# Variants of a nanobody against a Microbacterium polyketide cyclase family protein

The starting design is a 122-residue nanobody (VHH) that has no reliably predicted placement on its target. That target is a Microbacterium protein of the polyketide cyclase / dehydrase and lipid transport family, or possibly one domain of it. All structures and outcomes here are computed, and none has been checked by experiment.

Target sequence: MDHRYGFVSRWTVGAPRERCWDEVERMLRPGGSGAHWWPGVTVSDGPALLAAGEGLTLIVRSPLGYRLRVRLRLTEVVAGEMLAASSTGDLRGAGSLMIEPGAAAGESVLTIRWDVATTRAWMNATGWLLRPAFERAHTRVMAHGEAGLRRALDGSV

Starting nanobody: EVQLVESGGRLVRTGGSLRLSCAASGRTLSDFLVGWFRQAPGKEREVVAAIFFIAGYTWHADFVKGRFTISRDNAKNTVYLQMNSLKPEDTAVYYCAALDLFGDDDDTFQYWGQGTQVTVSS

Folding the sequences together gives this model.
Amino acid sequence: MDHRYGFVSRWTVGAPRERCWDEVERMLRPGGSGAHWWPGVTVSDGPALLAAGEGLTLIVRSPLGYRLRVRLRLTEVVAGEMLAASSTGDLRGAGSLMIEPGAAAGESVLTIRWDVATTRAWMNATGWLLRPAFERAHTRVMAHGEAGLRRALDGSV
Amino acid sequence: EVQLVESGGRLVRTGGSLRLSCAASGRTLSDFLVGWFRQAPGKEREVVAAIFFIAGYTWHADFVKGRFTISRDNAKNTVYLQMNSLKPEDTAVYYCAALDLFGDDDDTFQYWGQGTQVTVSS
Repeated sequence: MDHRYGFVSRWTVGAPRERCWDEVERMLRPGGSGAHWWPGVTVSDGPALLAAGEGLTLIVRSPLGYRLRVRLRLTEVVAGEMLAASSTGDLRGAGSLMIEPGAAAGESVLTIRWDVATTRAWMNATGWLLRPAFERAHTRVMAHGEAGLRRALDGSV
Repeated sequence: EVQLVESGGRLVRTGGSLRLSCAASGRTLSDFLVGWFRQAPGKEREVVAAIFFIAGYTWHADFVKGRFTISRDNAKNTVYLQMNSLKPEDTAVYYCAALDLFGDDDDTFQYWGQGTQVTVSS
């Protein structure tokens, strides 16, 4: 079935890993005021602490107008370094975020991976045609995330 | 819920042009994937073209590429099908249909118009 997607995004930001982790954690925790730096992505039912076995729900609004509801179950958490999760709901599979030092001092690289299949019937029925549009939508969501994180790290939101 | 009303179907000669309209009421189409379908006598209904209303991204079936163009007007909450170089085999009832991108039920096109007849004569 041609409804599986493998995505890799790499974000280079001018902040140390600890600052990047703090922003990611603030986005995923419940009640995070002013922590929503990723336009079009919201988190519900986030855990009080990021730990393996905890769950959260992402709601992703695509620039194409559709919305994806994705339930994540954290499978590995290494504070300041990485998150891994399995996913169910509208995207089934796995995802991860890794934060590594960049080439320059005070710089970090975030690598975000998704290996997932769409589960919505209309997406699967139209994927033979609309796959490039879905891929472009993903790229735009990730670009908004990178820009949003950079702004949050600069103290301008 | 949304109500869809097609218009513009009529008799036209081979090689002619026609524009179909699908006006929506009740809800804005911005939340929808909107498609044009057609059904000729004795044949199954088939998708002709589709548009993500808010984004404007379009798709057209191979059998109509270069001849038909789907478009929309946000202010009028309306989707169009411009049909050029019409052939007798384009004769069918044309339906407008909408799929709620925010719905979580059966994930298929749920809202349909009554259809508008297009007849292409030799």

Residues are numbered sequentially along each chain, not by an antibody scheme. Each variant is built on, and compared with, the best design so far, called the reference. All mutations are in the nanobody.

1. Ala55Leu replaces a methyl group in CDR2 with a larger, branched side chain. With the starting pose unsettled, Ala55 has no assignable partners. The variant ranks worse, and the start remains the reference. The leucine version cannot be placed reliably either, so there are no contacts to explain the drop.

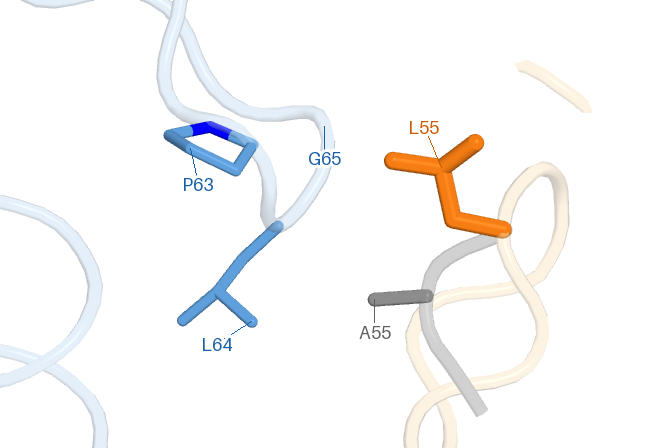
Ala55Leu, with the old side chain in gray, the new one in orange and target residues Pro63, Leu64 and Gly65 in blue. In every panel, a dashed line is a polar contact in that particular model; the discussion ignores those that don't recur across predictions.

2. Asp31Gly removes an acidic side chain from CDR1, again with no known target partners. Computed binding goes down, and Asp31 stays. The pose is still uncertain. Glycine may loosen the loop, but that is only a guess from general chemistry.

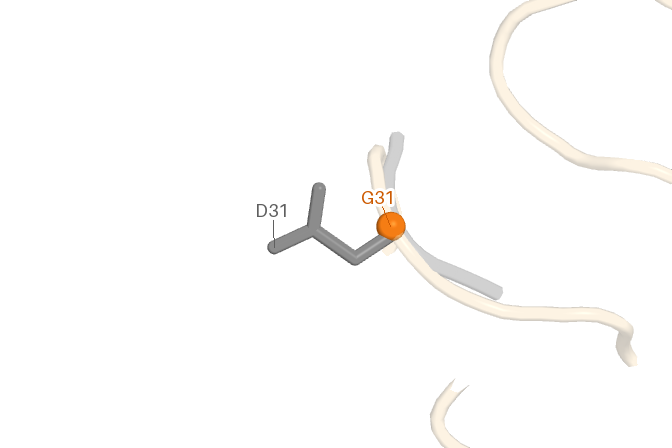
Asp31Gly, with no target residue near enough to be drawn.

3. Phe52Leu exchanges an aromatic ring in CDR2, whose contacts are likewise undefined, for a smaller aliphatic group. The result is a poorer predicted binder and is set aside. It also lacks a dependable pose, so the structure cannot say why the ring is preferred.

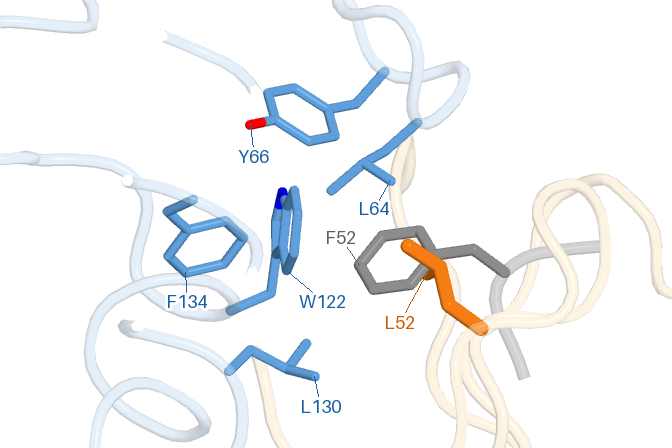
Phe52Leu among target residues Leu64, Tyr66, Trp122, Leu130 and Phe134.

4. Phe102Asn puts a small amide in CDR3, in place of a ring with no established partners. The variant is predicted to bind far more tightly and becomes the reference. The nanobody now has a defined pose, in which Asn102 hydrogen-bonds to the backbone of target Gly65 and Arg67 and lies against Tyr66 and Arg67. These residues belong to a strand, and its available backbone groups probably suit an amide, which can both donate and accept hydrogen bonds, much better than a phenyl ring.

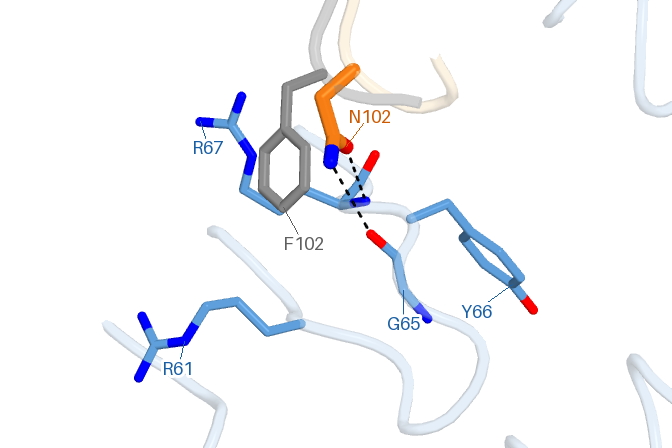
Phe102Asn beside target residues Arg61, Gly65, Tyr66 and Arg67.

5. Asp107Ser removes a negative charge from CDR3, where the aspartate only grazes target Trp122. Computed binding is essentially unchanged, so the reference keeps Asp107. The serine just brushes target Ala121, and neither polar side chain seems to contribute much in this setting.

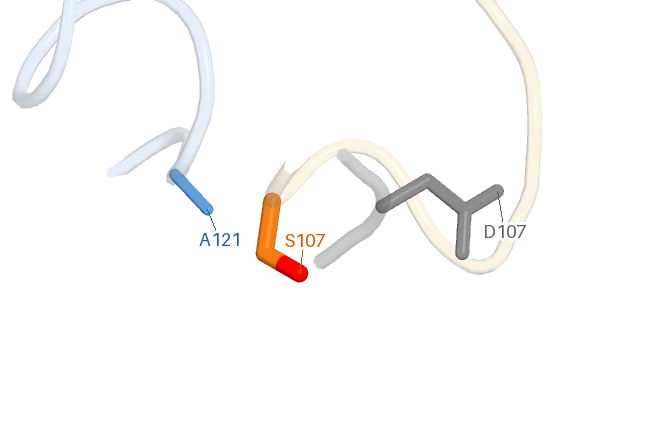
Asp107Ser next to target Ala121.

6. Asn102Arg substitutes a long, positively charged side chain for the amide that bonds to the backbone of target Gly65 and Arg67. The calculation strongly disfavors it, and Asn102 is retained. The arginine finds no lasting partner, and binder Leu101 loses its backbone hydrogen bond to target Arg120, although binder Trp59 gains contact with target Trp128. Arginine is probably too long to meet the strand as asparagine does, and target Arg67 may repel it.

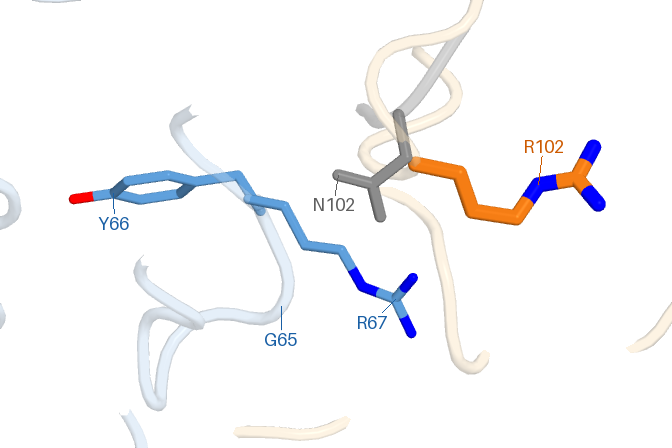
Asn102Arg with target residues Gly65, Tyr66 and Arg67.

7. Leu33Val shortens a CDR1 side chain that makes no consistent contact with the target. This variant ranks far worse and is dropped. Val33 has no regular partner either, but CDR2 changes its contacts: binder Phe52 comes away from target Trp122, while binder Tyr57 picks up target Arg136. The effect looks indirect, with Leu33 perhaps holding Phe52 in position.

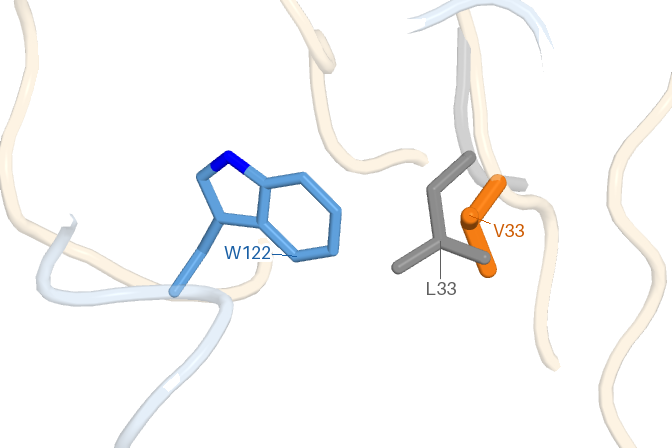
Leu33Val near target Trp122.

8. Ala55Leu is now made in the Asn102 background, where the CDR2 alanine rests against target Leu64. Computed binding falls sharply, leaving the reference as it was. Leu55 touches target Pro63 instead, and binder Ile54 takes up contact with Leu64. The larger side chain apparently does not fit where the methyl group sits, and shifts CDR2 along this target loop.

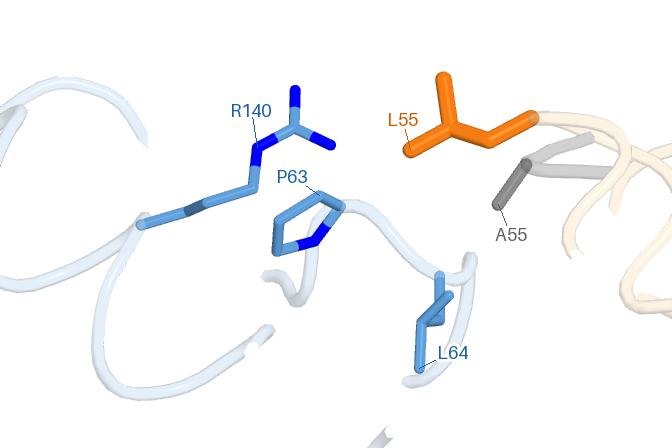
Ala55Leu with target residues Pro63, Leu64 and Arg140.

9. Leu101Val trims a CDR3 residue that contacts target Gly65, Tyr66 and Trp122 and makes a backbone hydrogen bond to Arg120. The variant is a better predicted binder and takes over as the reference. Val101 gives up Gly65, keeps the other interactions and adds a backbone hydrogen bond to target Trp122. Binder Leu33 also now reaches target Leu130. A shorter, beta-branched hydrophobic residue may let the loop settle more closely while still covering the aromatic rings.

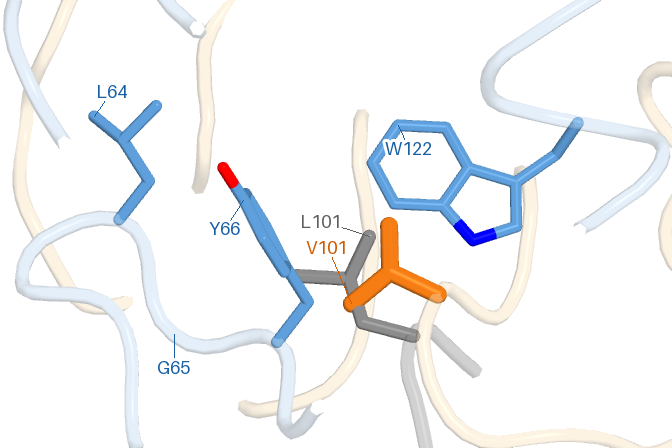
Leu101Val among target residues Leu64, Gly65, Tyr66 and Trp122.

10. Asp107Ala removes the carboxylate from a CDR3 residue that, in the current reference, leans on target Ala121. Computed binding goes up, and the mutation is carried forward. Ala107 stays against Ala121, while binder Asp105 gains contact and a salt bridge with target Arg120, plus a hydrogen bond to the Ala121 backbone. A small nonpolar residue may help Asp105 move into place. Charge removal alone may not be the explanation, since serine made no difference, though it was tried before Leu101Val.

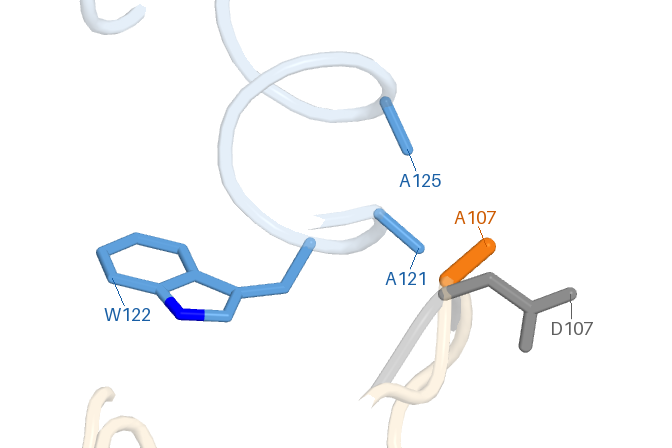
Asp107Ala beside target residues Ala121, Trp122 and Ala125.

11. Tyr57Leu replaces a CDR2 aromatic residue that spans target Leu64 and the helical residues Ala133 and Arg136. The variant is predicted to bind much more weakly, so the tyrosine stays. Leu57 still touches Leu64 and Ala133 but no longer meets Arg136. Hydrophobicity alone seems insufficient here, and the length and flat face of tyrosine probably matter for reaching the arginine.

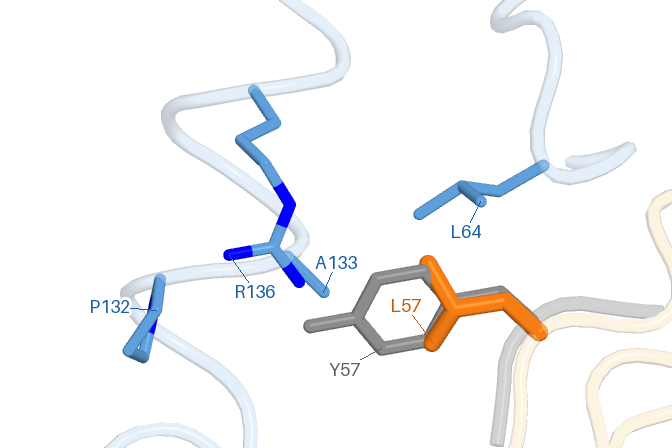
Tyr57Leu with target residues Leu64, Pro132, Ala133 and Arg136.

12. Val101Thr swaps a methyl group for a hydroxyl in CDR3. The valine sits against target Tyr66 and Trp122, with backbone hydrogen bonds to Arg120 and Trp122. The calculation disfavors the change, and Val101 is kept. Threonine preserves the contacts with the rings and the bond to Trp122, but loses the bond to Arg120. As the shapes are so similar, the likely cost is placing a polar group against an aromatic surface.

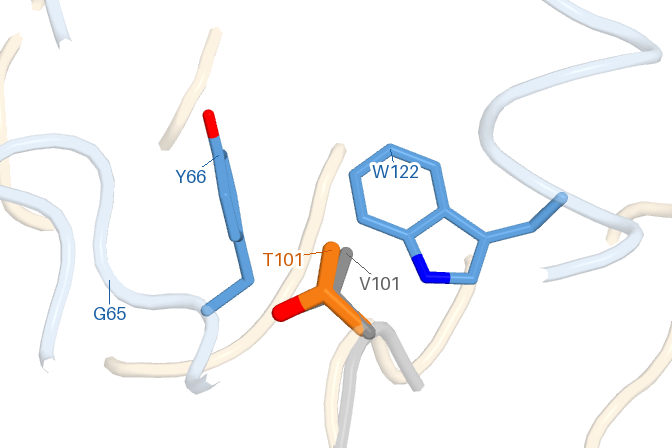
Val101Thr next to target residues Gly65, Tyr66 and Trp122.

13. Asn102Asp turns the CDR3 amide into a carboxylate of similar size. The asparagine bonds to the backbone of target Gly65 and Arg67 and lies along Tyr66 and Arg67. This is a much poorer predicted binder and is not adopted. Asp102 keeps the Arg67 backbone bond and forms a salt bridge with that residue, but loses the Gly65 bond and the close packing along the strand. Binder Trp59 also leaves target Trp128. The site probably needs the amide's hydrogen-bond donor, which a favorable charge does not replace.

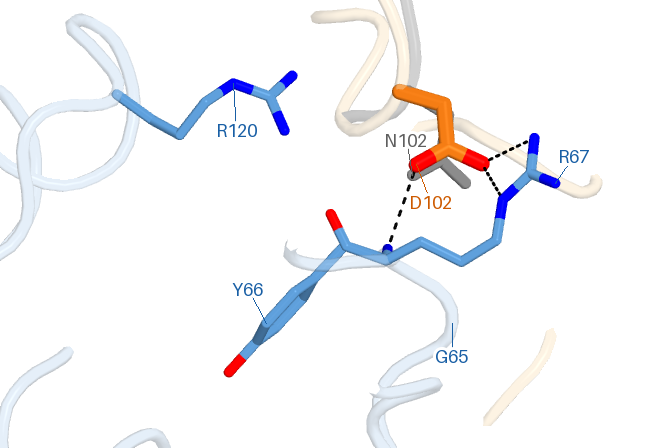
Asn102Asp with target residues Gly65, Tyr66, Arg67 and Arg120.

14. Phe52Tyr adds a hydroxyl to the CDR2 ring that nestles among target Leu64, Trp122 and Leu130. Computed binding drops steeply, and the reference is unchanged. Tyr52 hydrogen-bonds to the Leu64 backbone and still touches Trp122, but loses its hydrophobic contacts with the leucines. Binder Leu33 parts from target Leu130, and binder Asp105 loses its packing against Arg120 and its bond to Ala121. Satisfying the hydroxyl seems to draw the ring out of position and disturb the other loops.

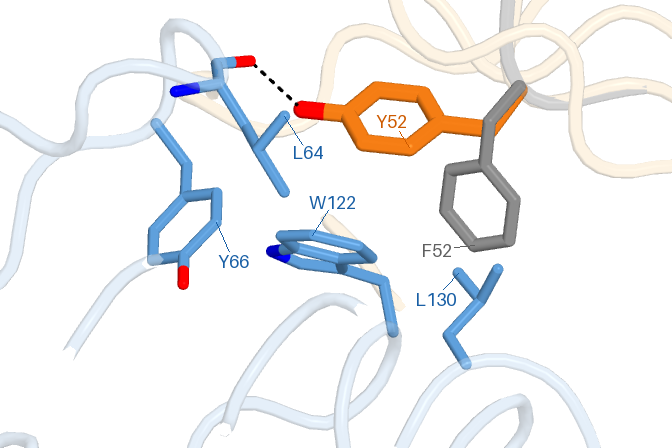
Phe52Tyr, with the old binder superimposed on the new pose, beside target residues Leu64, Tyr66, Trp122 and Leu130.

15. Phe52His puts a smaller, polar ring where phenylalanine contacts target Leu64, Trp122 and Leu130. The variant ranks far worse, and Phe52 remains. The nanobody can no longer be placed with confidence, so no new contacts can be assigned. Together with the leucine and tyrosine results, this suggests that the position needs a ring that is both full-sized and nonpolar.

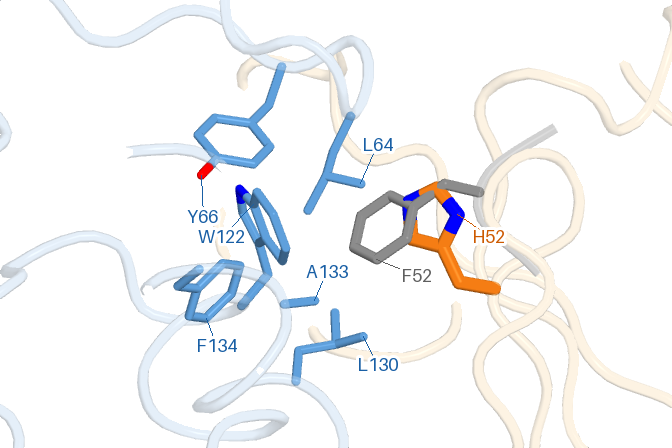
Phe52His among target residues Leu64, Tyr66, Trp122, Leu130, Ala133 and Phe134.

The best design in the series is variant 10, which carries Leu101Val, Phe102Asn and Asp107Ala. It ranks far better than the start, and its interface is predicted with confidence.

Final nanobody: EVQLVESGGRLVRTGGSLRLSCAASGRTLSDFLVGWFRQAPGKEREVVAAIFFIAGYTWHADFVKGRFTISRDNAKNTVYLQMNSLKPEDTAVYYCAALDVNGDDDATFQYWGQGTQVTVSS

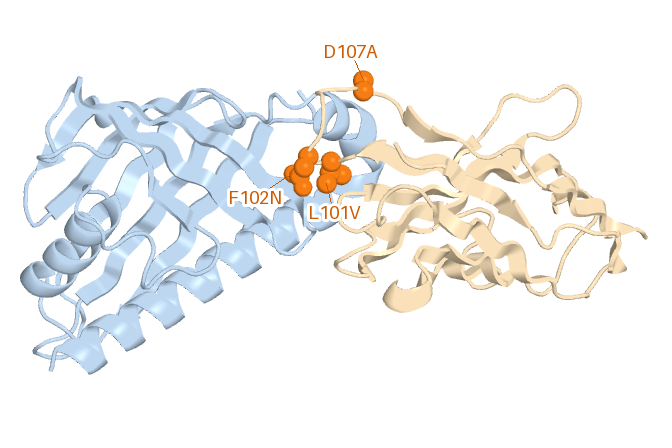
The whole final complex, with the target in pale blue, the nanobody in pale orange and the side chains that differ from the start as orange spheres.

Against this target, the predictions favor a binder that pairs precise hydrogen bonding to the Gly65 to Arg67 strand with nonpolar cover of Leu64, Trp122 and Leu130. In CDR3, that means a neutral amide at 102 for the strand backbone and a compact hydrophobic residue at 101 against target Tyr66 and Trp122. Alanine is preferred at 107, beside target Ala121. In the final model, binder Asp105 also pairs with target Arg120 and binder Leu99 touches Trp122, though neither position was varied.

In CDR2, the calculation prefers phenylalanine at 52 for the hydrophobic patch, a small residue at 55 against target Leu64, and tyrosine at 57 to reach Ala133 and Arg136. Leucine is favored at 33 in CDR1, even when it has no direct partner. Binder Trp59 and the framework residue Val47, both left unmutated, extend the modelled interface to target Trp128.

The changes to avoid are bulk or charge at 102, bulk at 55, polarity at 52 or 101, and smaller side chains at 33, 52 or 57. A new salt bridge or hydrogen bond does not improve predicted binding here when it comes at the expense of the existing fit.